# Designing a minibinder against a Sphingomonadales DUF11 protein

The site on this DUF11 domain-containing protein from Sphingomonadales posed a problem of mixed chemistry. Its β-strands displayed nonpolar side chains among arginines and acidic residues, so a binder had to cover greasy surface while leaving the charges paired or solvated.

Target sequence: MKSGAWLVALACMAAPQLAWARQEIRLERQMFVERVSTDINGRARRVLESAGRAESGDQLIFVVNWRNAGNRPIRNLAVTNAVPRGAQPDLTDPAMQVSVDGGARWGRLSDLWLPTALGGTRRAVPADITHIRWTVPDEISPGESGRLSYRATVR

Starting 72-residue minibinder: MKRIVRVSWSDLIDQLLDMIENGEKEKEFELDDDVIVRAFLKDGKLYYDVTDKNGNSLYEVRDDGVDVIVED

Predicted starting complex, target first:
């Protein structure tokens, strides 16, 4: 009986600190292609379909669903997506930051540069984008979820 | 006389993605006062159009929305 009291005391002291510090974000990513389809009556409709073969001029819709699966609030969630080669994202959202170097530096496209083979620099262009990042500025409660999306054009 | 009604692209896409997630077969909804979206699922694909109340539309992506030309 004397040994059991000590084991119970040690277990109680260890568990509360670990449980209270848990933070976890769950992400699910999807991609759709938007095309125009004409029905038998000649009426044009827009069609969203799961990503398969994308052709030049197609619009891509990238979707990130997020959820706070932890037990503490999260502030300023940052969500990062890689941009496929040949896709040129629509950068109209002022909350978007981009990277042209695999996520090493982030900013507005106009503020980014790349080295050249001759030792100089050049300004980044949309085709240089490797990654996109958003910050969700609001506090995110446990169990809360949301969606971020962006459009890109296949070159 | 035509006028341009600007709608949020994100509101449009969120409604369509919710339709996919919820497995709704068809949905009609209004964005802002005069923009009608009609959507349906067929063979695993989502079809939709964005029109005014008369069925006319012009789709153009802008900084923060979709422009629809409304005739009336």
């Amino acid at each position: 009986m004397k040994s059991g009291a000590w084991l119970v005391a040690l277990a109680c002291m260890a568990a509360p600190q670990l449980a209270w510090a848990r933070q976890e974000i769950r992400l699910e990513r999807q991609m759709f292609v938007e095309r125009v389809s004409t029905d038998i009556n000649g009426r044009a409709r827009r069609v969203l379909e799961s990503a398969g073969r994308a052709e030049s001029g197609d619009q891509l819709i990238f979707v990130v669903n997020w959820r706070n699966a932890g037990n503490r609030p999260i502030r300023n969630l940052a969500v990062t997506n890689a941009v496929p080669r040949g896709a040129q994202p629509d950068l109209t959202d002022p909350a978007m930051q981009v990277s042209v170097d695999g996520g090493a530096r982030w900013g507005r496209l106009s503020d980014l540069w790349l080295p050249t083979a001759l030792g100089g620099t050049r300004r980044a262009v949309p085709a240089d984008i490797t990654h996109i990042r958003w910050t969700v500025p609001d506090e995110i409660s446990p169990g809360e979820s949301g969606r971020l999306s962006y459009r890109a054009t296949v070159r | 006389m035509k006028r341009i009604v600007r709608v949020s692209w994100s509101d449009l896409i969120d409604q369509l993605l919710d339709m996919i997630e919820n497995g709704e077969k068809e949905k009609e909804f209004e964005l802002d006062d005069d923009v009608i979206v009609r959507a349906f699922l067929k063979d695993g694909k989502l079809y939709y159009d964005v029109t005014d109340k008369n069925g006319n539309s012009l789709y153009e992506v802008r900084d923060d929305g979709v422009d629809v030309i409304v005739e009336d």

All structures and outcomes here were computational predictions, unconfirmed by experiment.

In the starting model, binder helix 1 lay across target Phe32, Ile61, Val63 and Arg147, while binder strand 4 paired with the backbone of target Arg46 and Leu48. Each mutant was compared with the template, meaning the best design up to that point. All substitutions were in the binder.

## 1. Asp14→Glu/Leu46→Met

Asp14→Glu/Leu46→Met was predicted to destabilize the complex. In the template, Asp14 on helix 1 formed a salt bridge with target Arg147, and Leu46 on strand 4 met target Leu48 through both backbone and side chain. Both replacements were longer and more flexible, but the mutant could not be placed reliably, and neither could be blamed alone.

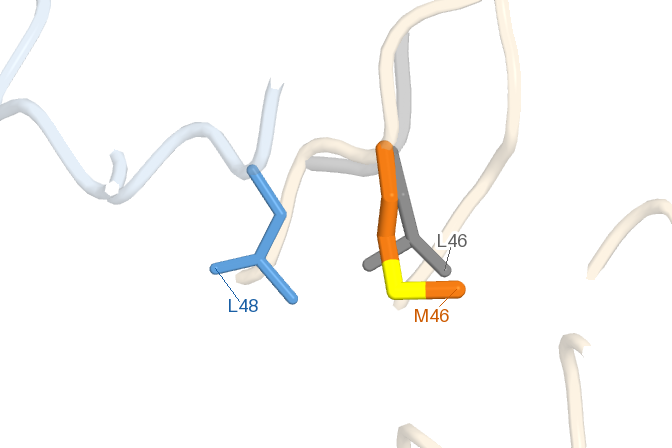
Leu46→Met beside target Leu48, with the old side chain gray, the new one orange and the target blue. Throughout, dashed lines are the polar contacts of just the one model drawn; the text follows the consensus of the predictions, so the two can differ.

## 2. Tyr48→Gln

Tyr48→Gln gave a poorer predicted binder. Tyr48, on strand 4, had hydrogen-bonded to target Glu34 and rested against target Arg46 while pairing with its backbone. No dependable pose emerged with glutamine, which can form hydrogen bonds but probably lacked the ring's reach and flat surface.

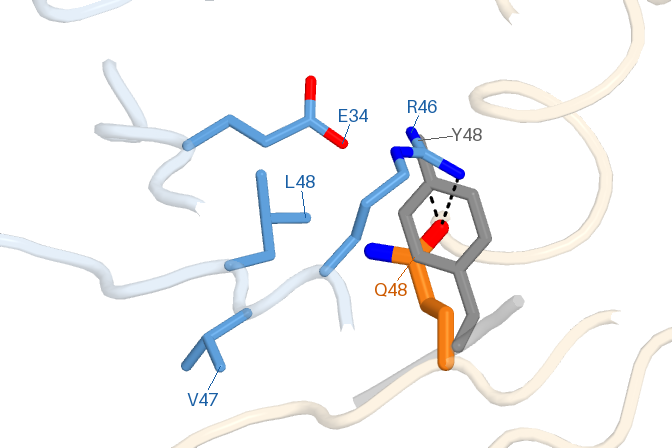
Tyr48→Gln with target Glu34, Arg46, Val47 and Leu48.

## 3. Leu17→Lys/Glu21→Asn

Predicted stability fell with Leu17→Lys/Glu21→Asn. On helix 1, Leu17 had nestled among target Phe32, Val63 and Arg147, and Glu21 had paired with that arginine's charge. The mutant's placement was uncertain, but putting a cation on a nonpolar patch and removing a salt bridge were both plausible costs.

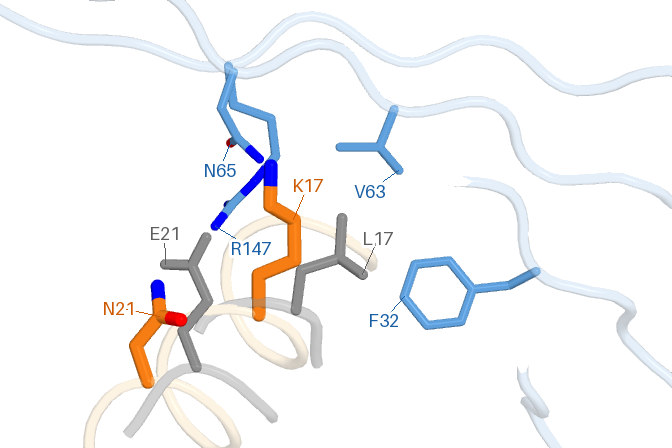
Leu17→Lys/Glu21→Asn laid onto the template's pose, with target Phe32, Val63, Asn65 and Arg147.

## 4. Tyr48→Phe

The Tyr48→Phe mutant was a poorer predicted binder, and its position on the target was unresolved. Phenylalanine kept the ring that had covered target Arg46 and lacked only the hydroxyl. This suggested that the hydrogen bond to target Glu34 mattered in its own right.

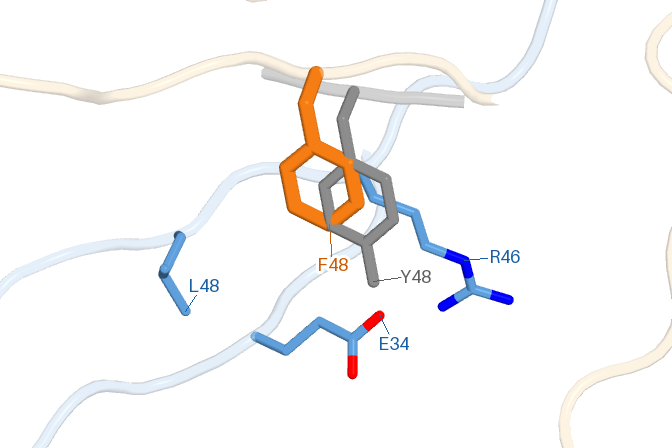
Tyr48→Phe with target Glu34, Arg46 and Leu48.

## 5. Lys45→Arg/Tyr47→His

Lys45→Arg/Tyr47→His left predicted stability about the same and was not kept. On strand 4, arginine preserved lysine's contacts with target Val47 and Glu49, including the salt bridge. Histidine leaned on target Val47 as tyrosine had and also reached target Arg45, without evident benefit.

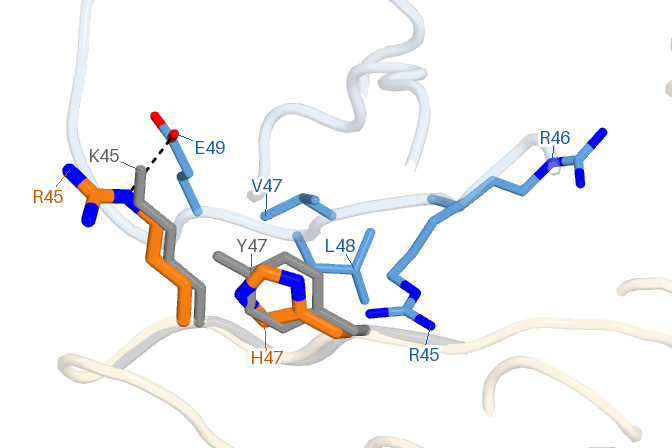
Lys45→Arg/Tyr47→His opposite target Arg45, Arg46, Val47, Leu48 and Glu49.

## 6. Glu21→Ala/Tyr48→Leu

Together, Glu21→Ala/Tyr48→Leu were predicted to destabilize the complex. Alanine could not replace the salt bridge to target Arg147, nor leucine the hydrogen bond to target Glu34. No trustworthy structure resulted, and although the outcome agreed with the other Tyr48 substitutions, Glu21→Ala may have contributed.

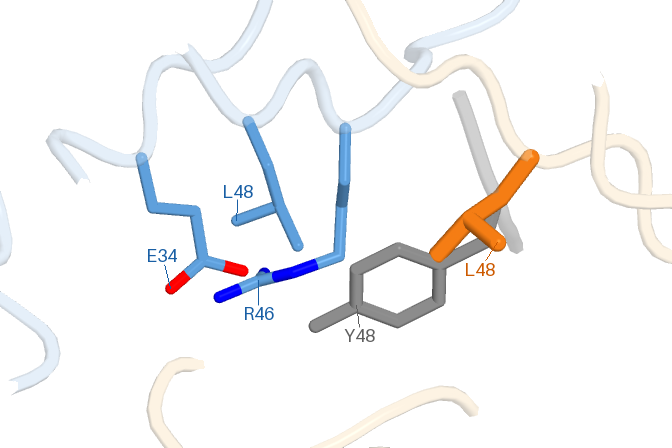
Tyr48→Leu with target Glu34, Arg46 and Leu48.

## 7. Leu16→Lys

Leu16→Lys made a poorer predicted binder. Leu16, on helix 1, had made a nonpolar contact with target Leu48. A charge there may have disturbed that contact or the binder's own core, but the model was too uncertain to say which.

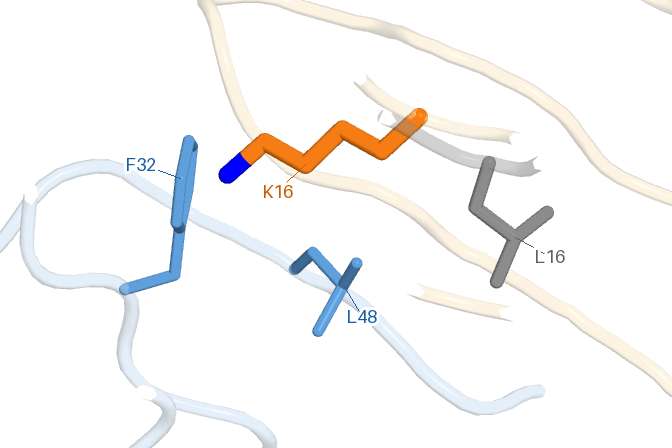
Leu16→Lys superimposed on the template's pose, with target Phe32 and Leu48.

## 8. Leu46→Trp

Leu46→Trp was predicted to stabilize the complex, and this mutant became the template. Tryptophan retained leucine's backbone hydrogen bond and packing with target Leu48 and extended to target Phe32, probably burying more nonpolar surface. Elsewhere, binder Tyr48 gained a hydrogen bond to target Arg46, while binder Trp9 and Tyr59 lost their packing against target Ile61 and Arg46, respectively.

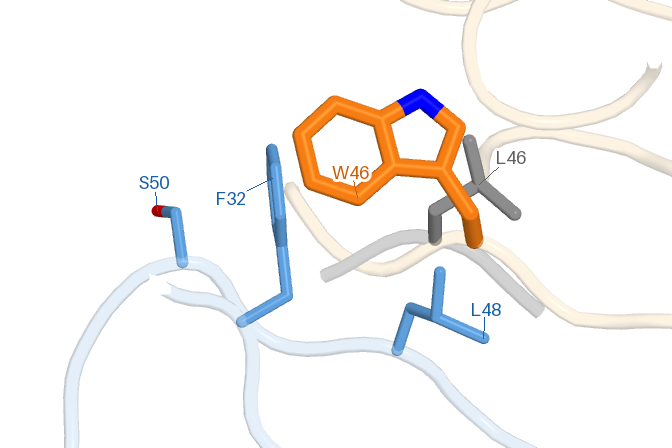
Leu46→Trp with target Phe32, Leu48 and Ser50.

## 9. Ile20→Met/Trp46→Tyr

Ile20→Met/Trp46→Tyr produced a much poorer predicted binder. Ile20 on helix 1 and Trp46 had both touched target Phe32, with the tryptophan also covering target Leu48. A flexible methionine and a smaller, hydroxyl-bearing ring may have fitted this patch badly, though there was no credible pose to examine.

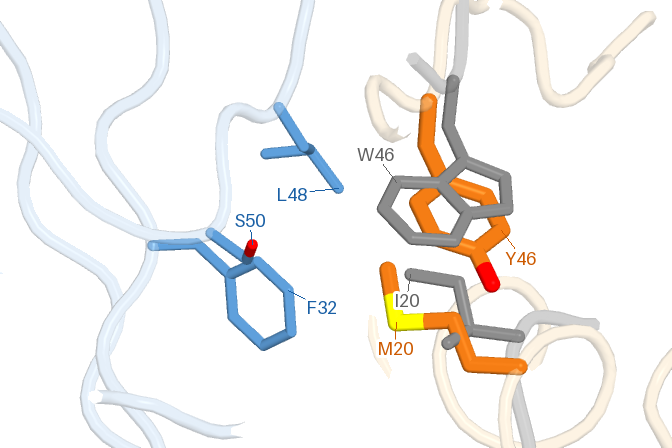
Ile20→Met/Trp46→Tyr with target Phe32, Leu48 and Ser50.

## 10. Asp18→Leu/Phe40→Trp

With Asp18→Leu/Phe40→Trp, predicted stability dropped sharply. Asp18 on helix 1 had formed a salt bridge with target Arg147, whereas Phe40 on strand 3 only grazed target Arg45. Either the lost charge or the added bulk could have been responsible, and the mutant's contacts remained undefined.

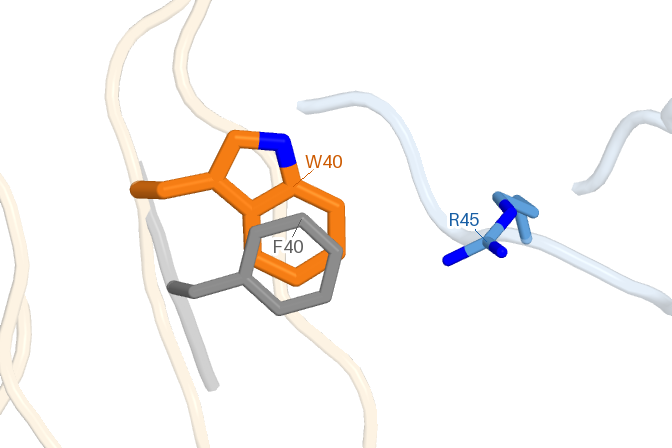
Phe40→Trp near target Arg45.

## 11. Asp14→Asn/Val61→Ile

Asp14→Asn/Val61→Ile gave a better predicted binder, and both substitutions were carried forward. Asparagine traded the salt bridge with target Arg147 for a hydrogen bond and kept the backbone hydrogen bond to that residue. On strand 5, isoleucine settled against target Arg46, which valine had scarcely reached.

Binder Trp9 also regained target Ile61, and binder Glu21 and Arg62 gained hydrogen bonds to target Asn65 and Arg151, respectively, although Glu21 lost its packing against target Arg147. The benefit could not be assigned to either substitution alone.

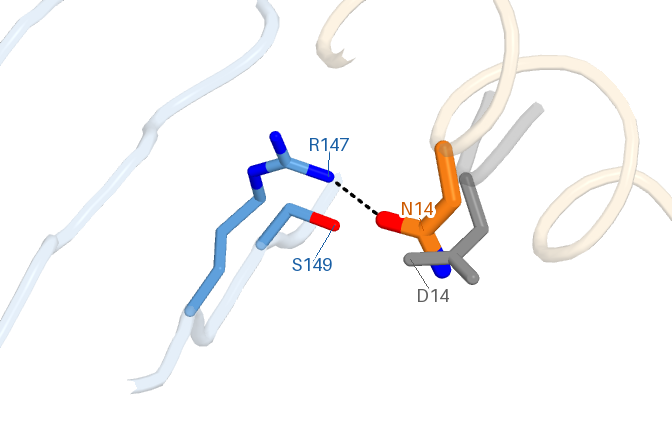
Asp14→Asn with target Arg147 and Ser149.

## 12. Trp46→Leu/Gly65→Ile

Trp46→Leu/Gly65→Ile was predicted to stabilize the complex and supplied the next template. The restored leucine held target Leu48 but gave up target Phe32, while position 65 on strand 6 made no lasting target contact before or after. Binder Trp9, Tyr59 and Asp63 gained interactions with target Ser149, Arg46 and Thr92, respectively, and the recent hydrogen bonds to target Asn65 and Arg151 disappeared.

These contacts did not clearly explain the result. Since tryptophan alone had outperformed leucine, Ile65 may have helped indirectly, perhaps by stiffening its strand, but it was never tested separately.

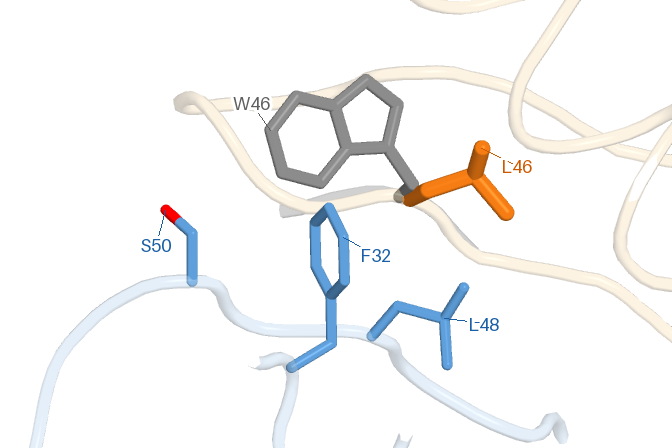
Trp46→Leu with target Phe32, Leu48 and Ser50.

## 13. Asp18→Glu/Leu46→Lys

Asp18→Glu/Leu46→Lys was predicted to destabilize the complex severely, leaving no reliable binding mode. Glutamate lengthened the acid that had paired with target Arg147, and lysine put a charge where leucine had covered target Leu48. The latter seemed the likelier cost on chemical grounds.

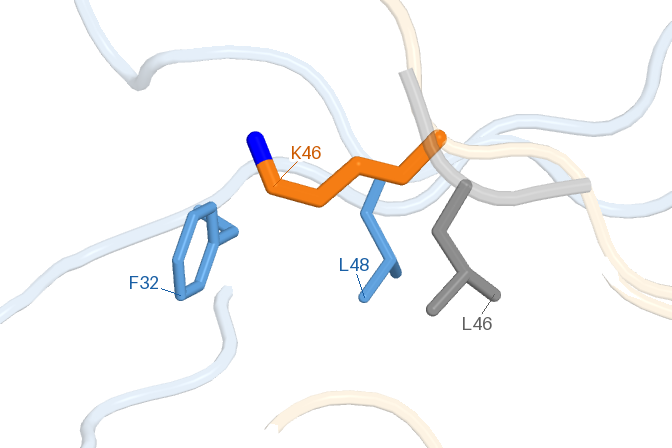
Leu46→Lys with target Phe32 and Leu48.

## 14. Lys45→Ala/Leu46→Lys

The Lys45→Ala/Leu46→Lys mutant was a far poorer predicted binder and could not be positioned with any certainty. Alanine removed most of a side chain that had lain against target Val47 and Glu49. Two large losses now shared Lys46, suggesting that its charge was unwelcome beside target Leu48, although neither mutant isolated it.

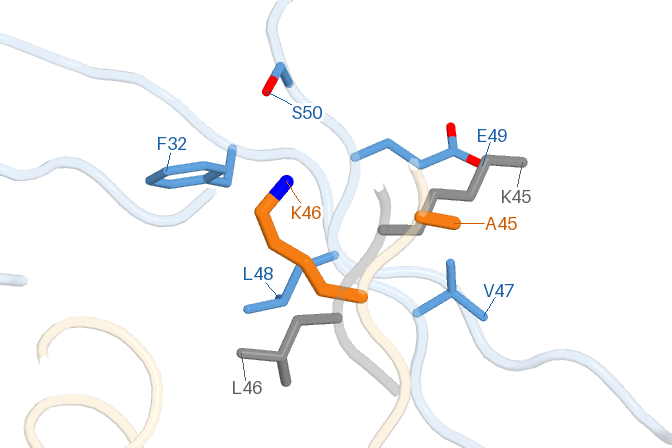
Lys45→Ala/Leu46→Lys with target Phe32, Val47, Leu48, Glu49 and Ser50.

## 15. Ser10→Lys/Leu58→Asn

Ser10→Lys/Leu58→Asn yielded a better predicted binder, which became the template. Ser10 on helix 1 had lacked a consistent target partner, whereas lysine formed a salt bridge with target Asp93 and a hydrogen bond to the backbone of target Ser149. Position 58 on strand 5 had no persistent target contact in either form. Lysine's reach offered the simpler explanation, though Asn58 may have helped.

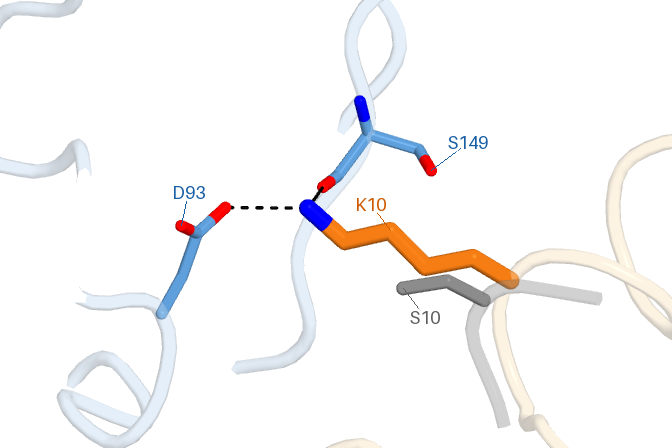
Ser10→Lys with target Asp93 and Ser149.

## 16. Ile13→Ala/Glu21→Gln

Ile13→Ala/Glu21→Gln was predicted to destabilize the complex greatly. On helix 1, alanine lost isoleucine's contact with target Ile61, and glutamine reduced the salt bridge with target Arg147 to a hydrogen bond. Binder Trp9, Asn14 and Leu46 also lost interactions, while binder Leu16 and Asp63 gained others. A nonpolar gap, weaker charge pairing or both may have shifted the interface.

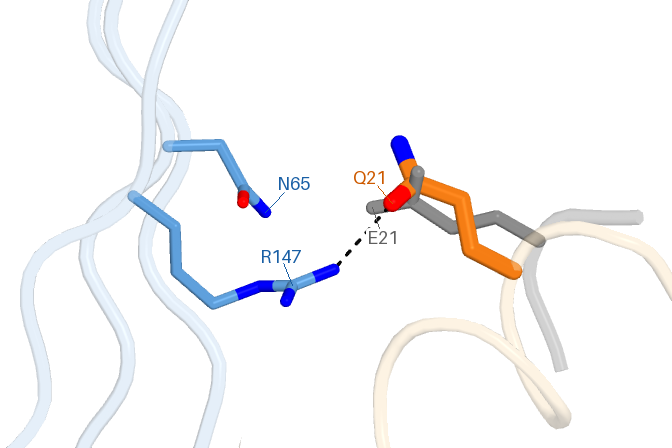
Glu21→Gln with target Asn65 and Arg147.

## The final design and what the predictions favored

Mutant 15 was the best overall and a far better predicted binder than the starting design. It carried Ser10→Lys/Asp14→Asn/Leu58→Asn/Val61→Ile/Gly65→Ile, with position 46 back at leucine, and its interface was modelled with confidence.

Final sequence: MKRIVRVSWKDLINQLLDMIENGEKEKEFELDDDVIVRAFLKDGKLYYDVTDKNGNSNYEIRDDIVDVIVED

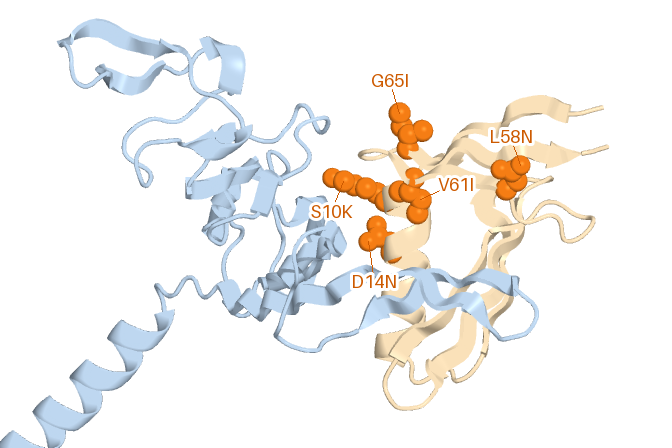
The final complex, with the target pale blue, the binder pale orange and side chains that differ from the start as orange spheres.

On helix 1, the predictions favored a nonpolar face of Trp9, Ile13, Leu17 and Ile20 over target Tyr150, Ile61, Val63 and Phe32. Beside it, acidic Asp18 and Glu21 and neutral Asn14 engaged target Arg147, and Lys10 reached target Asp93.

On the binder's sheet, they favored backbone pairing with target Arg46 and Leu48, leucine or tryptophan at position 46, and tyrosine at 48 to hydrogen-bond with target Glu34. Binder Tyr59 and Ile61 added cover over target Arg46, and binder positions 45 and 47 tolerated arginine and histidine.

The predictions argued against replacing binder Tyr48 or putting lysine at 16. From paired substitutions only, they also disfavored lysine at binder position 17 or 46, methionine or tyrosine at 46, shrinking Ile13, and removing the acids at 18 and 21.